Client: The target is a peptidoglycan binding protein from Streptomycetaceae.

Target sequence: MSRTMYDAVTVSNIPSDAEMVAGYVDGQFANMTEMTARFPQAVRVPIAVFASTDAGVVLDVEPGDAEVGQAPGWVQRRRQAGVDPTVYCDSGRWPQVLSAFDNAGVPQPHYWIAQWDGDATIPAGAVAKQFRTTDAWDKSVVADFWPGVDSAGQAPAGGGFAPFPGKSFFTAGRRSPVIAAMHERLVAVGCNRYKSNLDKDVWGSGDVASYRAWQEHLGFSGGDADGIPGSTSWDRLQVPNA

Starting binder: MFFKKNIQALKDAGATPEEVQEFFDLFDAKFEAAVNSPDIGQGPTYAVDSSMQDFKRILKIAEERNAQ

Modelled complex:
Amino acid sequence: MSRTMYDAVTVSNIPSDAEMVAGYVDGQFANMTEMTARFPQAVRVPIAVFASTDAGVVLDVEPGDAEVGQAPGWVQRRRQAGVDPTVYCDSGRWPQVLSAFDNAGVPQPHYWIAQWDGDATIPAGAVAKQFRTTDAWDKSVVADFWPGVDSAGQAPAGGGFAPFPGKSFFTAGRRSPVIAAMHERLVAVGCNRYKSNLDKDVWGSGDVASYRAWQEHLGFSGGDADGIPGSTSWDRLQVPNA
Amino acid sequence: MFFKKNIQALKDAGATPEEVQEFFDLFDAKFEAAVNSPDIGQGPTYAVDSSMQDFKRILKIAEERNAQ
Repeated sequence: MSRTMYDAVTVSNIPSDAEMVAGYVDGQFANMTEMTARFPQAVRVPIAVFASTDAGVVLDVEPGDAEVGQAPGWVQRRRQAGVDPTVYCDSGRWPQVLSAFDNAGVPQPHYWIAQWDGDATIPAGAVAKQFRTTDAWDKSVVADFWPGVDSAGQAPAGGGFAPFPGKSFFTAGRRSPVIAAMHERLVAVGCNRYKSNLDKDVWGSGDVASYRAWQEHLGFSGGDADGIPGSTSWDRLQVPNA
Repeated sequence: MFFKKNIQALKDAGATPEEVQEFFDLFDAKFEAAVNSPDIGQGPTYAVDSSMQDFKRILKIAEERNAQ
């Protein structure tokens, strides 16, 4: 039997009864923390959009995201980390991706293929097909077993909290799903000092300003409210695992 | 995935609902044209790649409007 999976930038657009969802762990539209909060019972599929990201089960190979030539290296690193990865690409680009893996001498990944023709038939050699797109969401048909998704269990649980990653983690330009999850918590606790919703997963001045507000809310002042997370303020923020 | 990210980028830049709909309509037209060609297996790649010019054009209009 096959399953239905939705993906979207705006999580609230996904039907509330979705049993399987895919979300972004990195990039401008990182949303896996919200996916976990809204769909705790669904199978959640984490997508990386940058080949440099050491997270995700799926790499998004399309214009503006990962390039075809970058896919073998990302897959190799994910396998070294114990993940059985998948590449997403459109059906016209799929032959180039197959060739890139063969040329690099890297064994083929699993494939999630986009072809928006309304036909919910998974092509031979793929585990999923994205067969419909709307302004609200994308819809895919998925095999009843997706290696790397079903065999790996769930994406990080939404009920657990991210441990404090250390002060040195919070350097300008650091990109991480943990920072995106922190961003959402700072907004939720009334400490929103962001000027933009772009690059929520990149440590920058909005994070410093917002975290300082959180520290002040907790009663810290002066040098102890410098906008750089410490373990006490971090633990009290209850940042979910991404 | 291409659609959702680009539509959101247009909205974030201040594109109107009509401009967002224009991008969507142009993509659909390009996809339909590609599906009806002898190279039907290239349809999604053609639609994605050729729509990047429409995306950039509409994005620039929205960004210039917001720069006032």

Consultant: None of these binders has been made or tested, so every structure and outcome here is a prediction.

Client: The first step is K4Y. How does it fare?

Consultant: Computed binding goes down. Binder Lys4 forms a salt bridge with target Asp138 and hydrogen bonds to Thr133 and the Thr134 backbone. The tyrosine variant cannot be placed reliably, so blaming the lost charge is an inference. The starting design remains the parent, the one each replacement is made on.

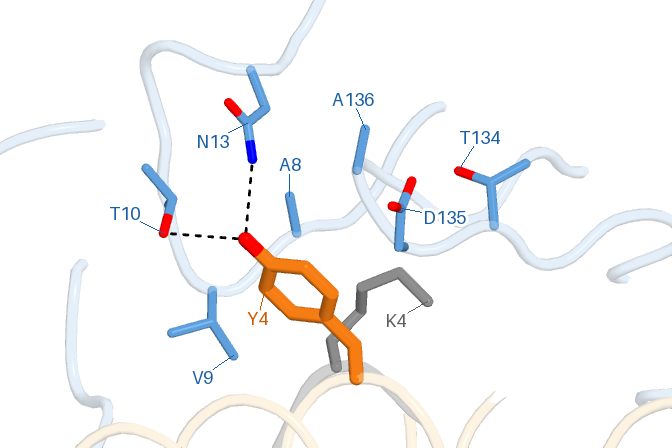
K4Y near target Val9, Thr134 and Asp135, with the old side chain gray, the new one orange and target residues blue. Only one of the repeated predictions is pictured each time, with dashes for its possible hydrogen bonds; only those that persist from model to model count as bonds in the text.

Client: What about K5W, next door?

Consultant: It ranks lower too. Binder Lys5 lies against target Tyr24 and Phe29 while pairing its charge with Asp60 and Asp65. Tryptophan cannot form those salt bridges, a plausible cause, though the variant's position on the target is uncertain.

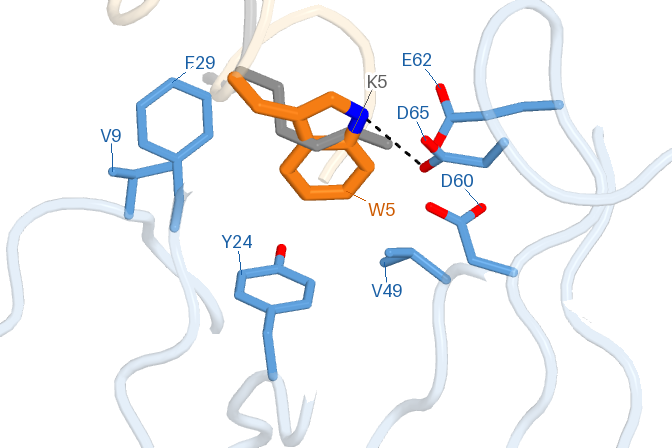
K5W with target Tyr24, Phe29, Asp60 and Asp65.

Client: And F3K+P44M?

Consultant: Computed binding goes up sharply, making this the new parent. In the binder's first helix, Phe3 rests on target Thr133, whereas Lys3 makes a salt bridge with Asp135. In its third helix, Met44 keeps proline's packing on target Gln115 and Trp116, though not on Asp90.

Elsewhere, binder Phe2, Asp12 and Val35 gain contacts with target Glu62, Gln28 and Asp117 respectively, while the binder's Thr45 backbone loses a hydrogen bond to target Asp90. A complementary charge and a flexible nonpolar side chain could both help, but they arrive together, so neither gets sole credit.

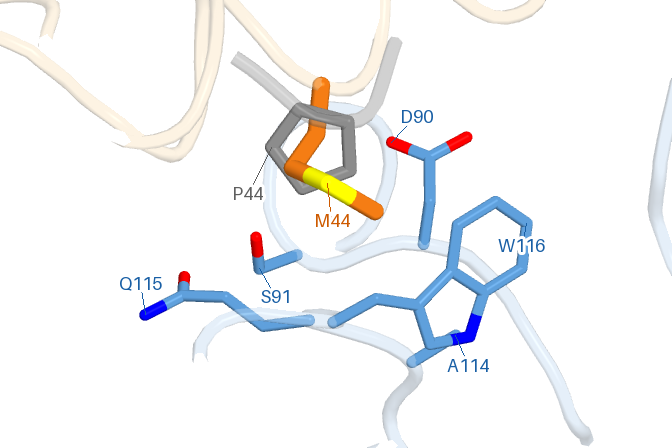
P44M beside target Asp90, Gln115 and Trp116.

Client: On that parent, what does K3G+F27D do?

Consultant: It is expected to be a far weaker binder. Binder Gly3 gives up the salt bridge to target Asp135, and Asp27, in the binder's second helix, loses phenylalanine's packing on target Trp116 and Thr133. The binder also shifts, and its Met1 and Lys4 lose some packing. An added carboxylate probably suits this acidic surface poorly, but the two effects cannot be separated.

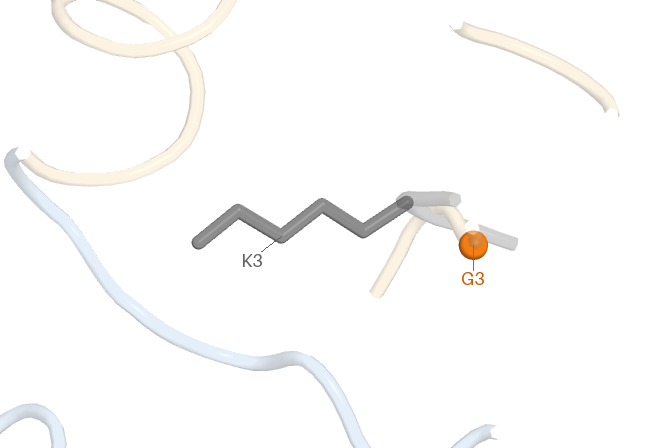
K3G, with the parent superimposed on the variant's pose.

Client: How does D12E+D49G compare?

Consultant: It is inferior by the score. Binder Glu12 preserves aspartate's hydrogen bond to target Gln28, but glycine at binder position 49 removes the salt bridge to target Arg93. Among other changes, binder Gly41 loses its backbone hydrogen bond with target Gly92. The missing salt bridge is the likelier cause, though this step does not isolate it.

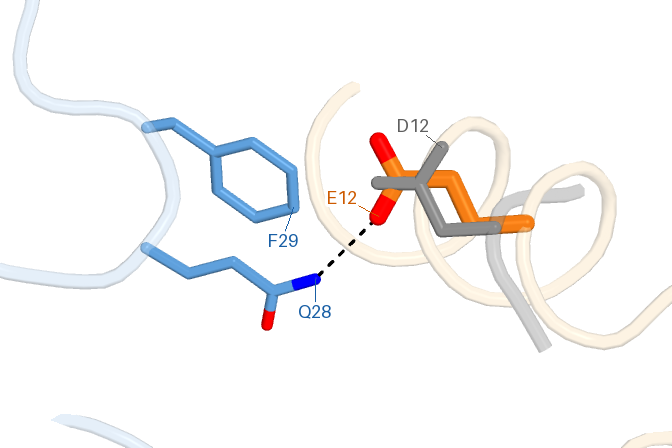
D12E next to target Gln28 and Phe29.

Client: What happens with M44N?

Consultant: This replacement is expected to hurt. Binder Met44 sits against target Gln115 and Trp116, while asparagine only grazes them and their neighbors. A shorter, polar side chain seems less able to cover this patch, so methionine stays.

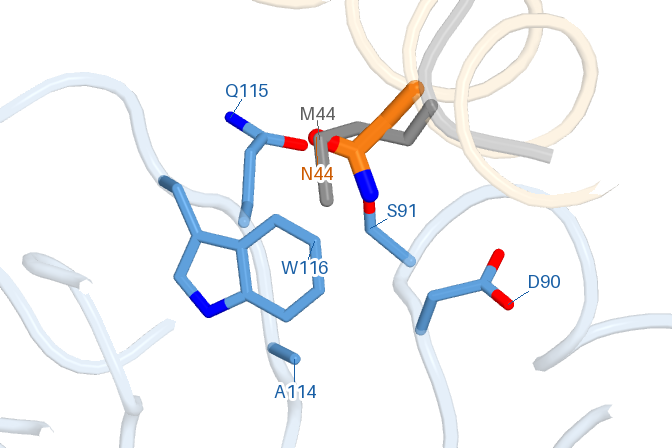
M44N among target Asp90, Ser91, Ala114, Gln115 and Trp116.

Client: And K5W on the current parent?

Consultant: It ranks lower here as well. This time the model shows binder Trp5 leaning on target Phe29, without lysine's packing on Val9 and Tyr24 or its salt bridges to Asp60 and Asp65. An aromatic contact apparently cannot substitute for a chain that both packs and delivers a positive charge.

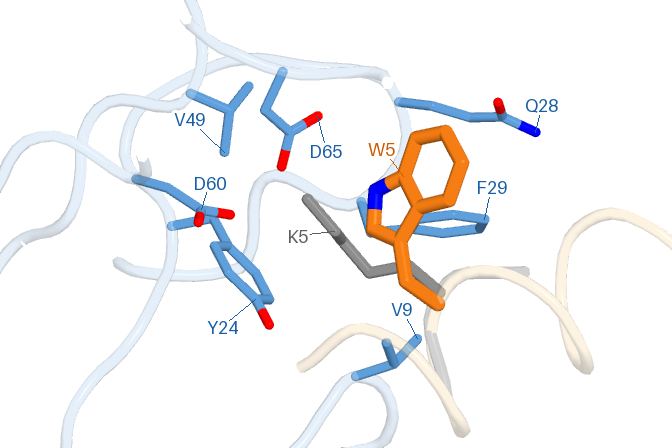
K5W with target Val9, Tyr24, Phe29, Asp60 and Asp65.

Client: What comes of F24N+T45E?

Consultant: Computed binding is about level, and the parent stays. Binder Phe24 packs against target Asp135, which asparagine hardly reaches. Binder Glu45 trades threonine's hydrogen bonds to target Asp90 and the Arg93 backbone for a salt bridge with Arg93 and a hydrogen bond to Gln96. Gains may offset losses, or both replacements may matter little.

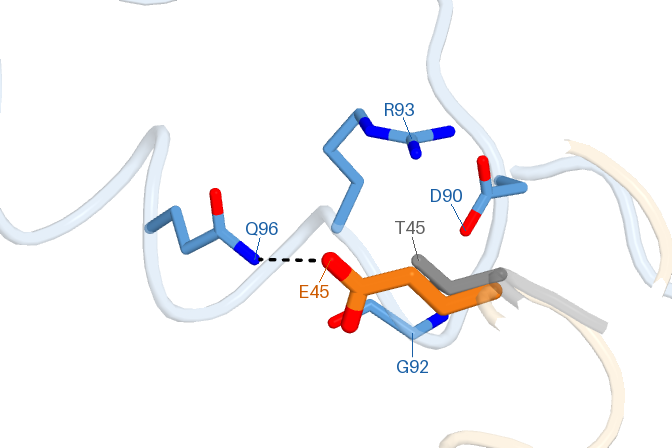
T45E near target Asp90, Gly92, Arg93 and Gln96.

Client: How about K3N?

Consultant: A weaker binder is expected. Binder Asn3 hydrogen bonds to target Thr133 in place of lysine's salt bridge to Asp135, and binder Lys4 loses its packing on target Ala136. Since this replacement comes alone, it suggests that the charge pair is worth more here than a neutral hydrogen bond.

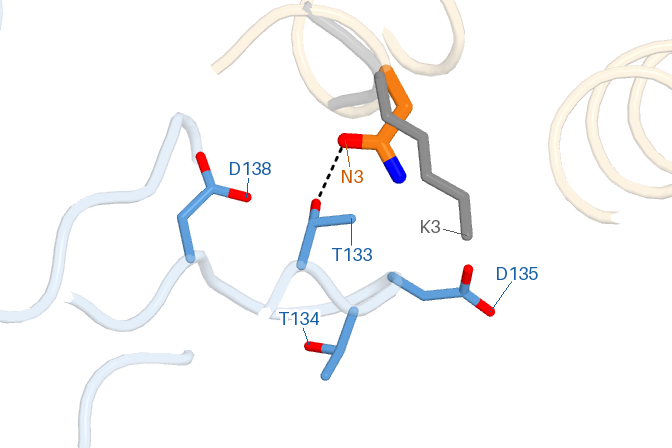
K3N alongside target Thr133, Thr134, Asp135 and Asp138.

Client: Where does I40P land?

Consultant: It ranks about the same and is not carried forward. Binder Ile40, in the third helix, rests on target Gln115, while proline only brushes it. Binder Gln42 gains a hydrogen bond to the target's Gly92 backbone, and binder Met44 adds packing on target Asp90 and Ala114, which may compensate.

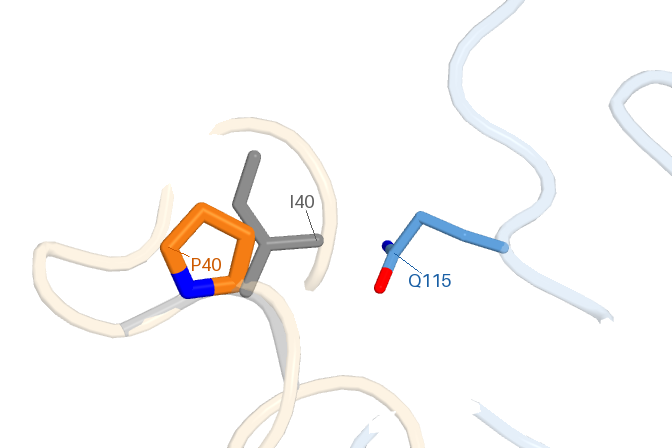
I40P beside target Gln115.

Client: And Q8I?

Consultant: Computed binding goes down. At this position in the binder's first helix, glutamine and isoleucine both lie against target Val9 and Phe29. Elsewhere, binder Met1 gains packing on target Asp7 and binder Phe2 loses it on target Glu62. The contacts do not clearly explain the drop.

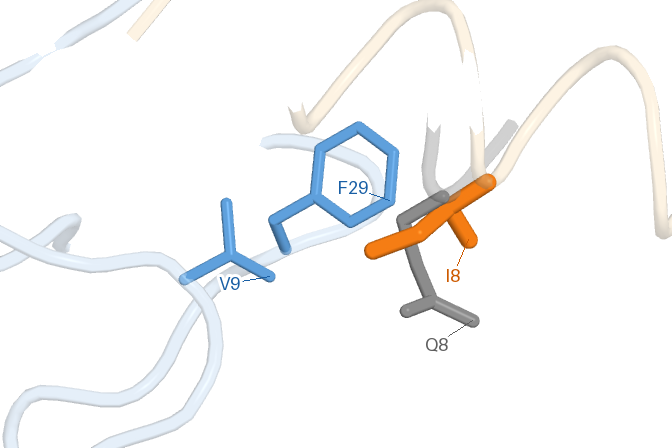
Q8I with target Val9 and Phe29.

Client: What does F27W do?

Consultant: By the score it is roughly equal, so phenylalanine stays. Binder Trp27 still meets target Trp116 but no longer Thr133, and binder Asp12 loses its hydrogen bond to target Gln28. Either aromatic side chain seems adequate against the target's tryptophan.

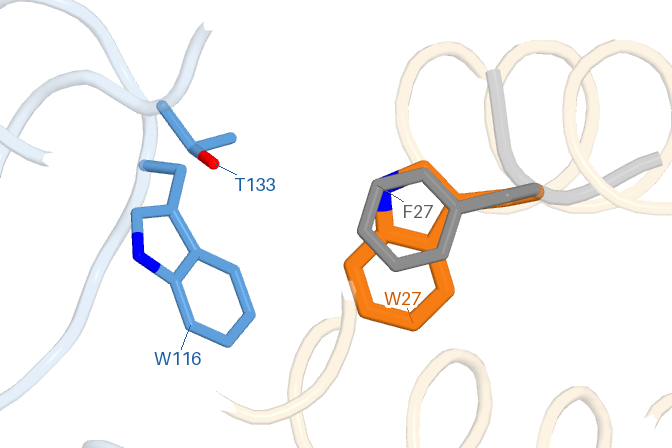
F27W near target Trp116 and Thr133.

Client: How does F2N fare?

Consultant: It is expected to make little difference, and the parent is unchanged. Binder Asn2 keeps phenylalanine's packing on target Glu62 and adds hydrogen bonds to that residue and the Pro63 backbone. Meanwhile, the binder's Met1 backbone switches partners from target Asp138 to Tyr88. New hydrogen bonds need not bring a net gain, perhaps because polar groups must give up water to form them.

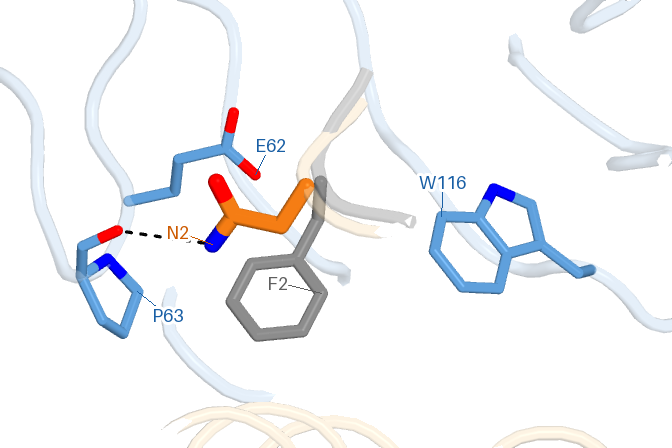
F2N with target Glu62, Pro63 and Trp116.

Client: What is the effect of M44R?

Consultant: Computed binding goes down steeply, so the parent keeps methionine. Binder Met44 lies against target Gln115 and Trp116, but the arginine variant has no dependable placement from which to read new contacts. Taken with the asparagine result, this suggests that the site prefers a nonpolar side chain to a polar or charged one, and that length alone is not enough.

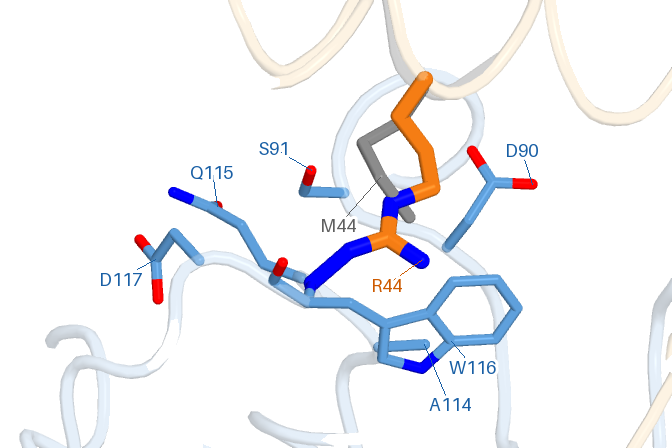
M44R near target Asp90, Gln115, Trp116 and Asp117.

Client: What about F31V?

Consultant: It ranks higher and becomes the parent. In the binder's second helix, both Phe31 and Val31 contact target Trp116. The smaller side chain may fit more comfortably against that ring, but the contacts alone do not explain the gain.

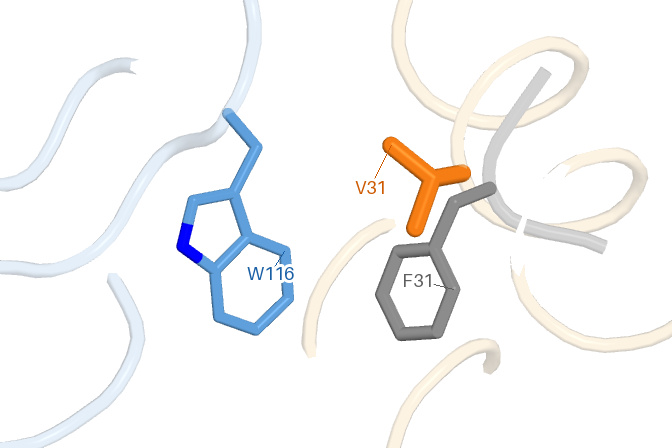
F31V next to target Trp116.

Client: Which design is best overall?

Consultant: The one carrying F3K+F31V+P44M. It ranks far higher than the start, and its interface is predicted with confidence.

Final binder: MFKKKNIQALKDAGATPEEVQEFFDLFDAKVEAAVNSPDIGQGMTYAVDSSMQDFKRILKIAEERNAQ

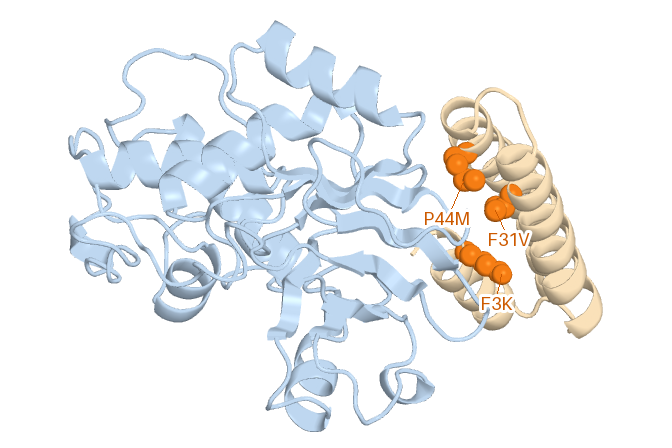
The whole final complex, with the target pale blue, the binder pale orange and the side chains that differ from the start as orange spheres.

Client: So what does this target want from a binder?

Consultant: The predictions favor positive charge at the start of the binder's first helix, facing the target's acidic residues. Binder Lys3 pairs with target Asp135, Lys4 with target Asp138, and Lys5 with target Asp60, Glu62 and Asp65. Nearby, binder Met1 nestles among target Tyr24, Ile47, Tyr88 and Trp112, though no step varies it.

They also favor nonpolar side chains around target Trp116: an aromatic ring at binder position 27, valine over phenylalanine at 31, and methionine at 44. Binder Asp49 looks worth keeping opposite target Arg93, although that evidence, like the case against aspartate at 27, comes from a double replacement. Binder positions 2 and 40 tolerate the alternatives tried, as do 24 and 45 when changed together.

The changes to avoid, by these predictions, are trading any of those three lysines for an uncharged residue, putting isoleucine in place of binder Gln8, and giving binder position 44 a polar or charged side chain.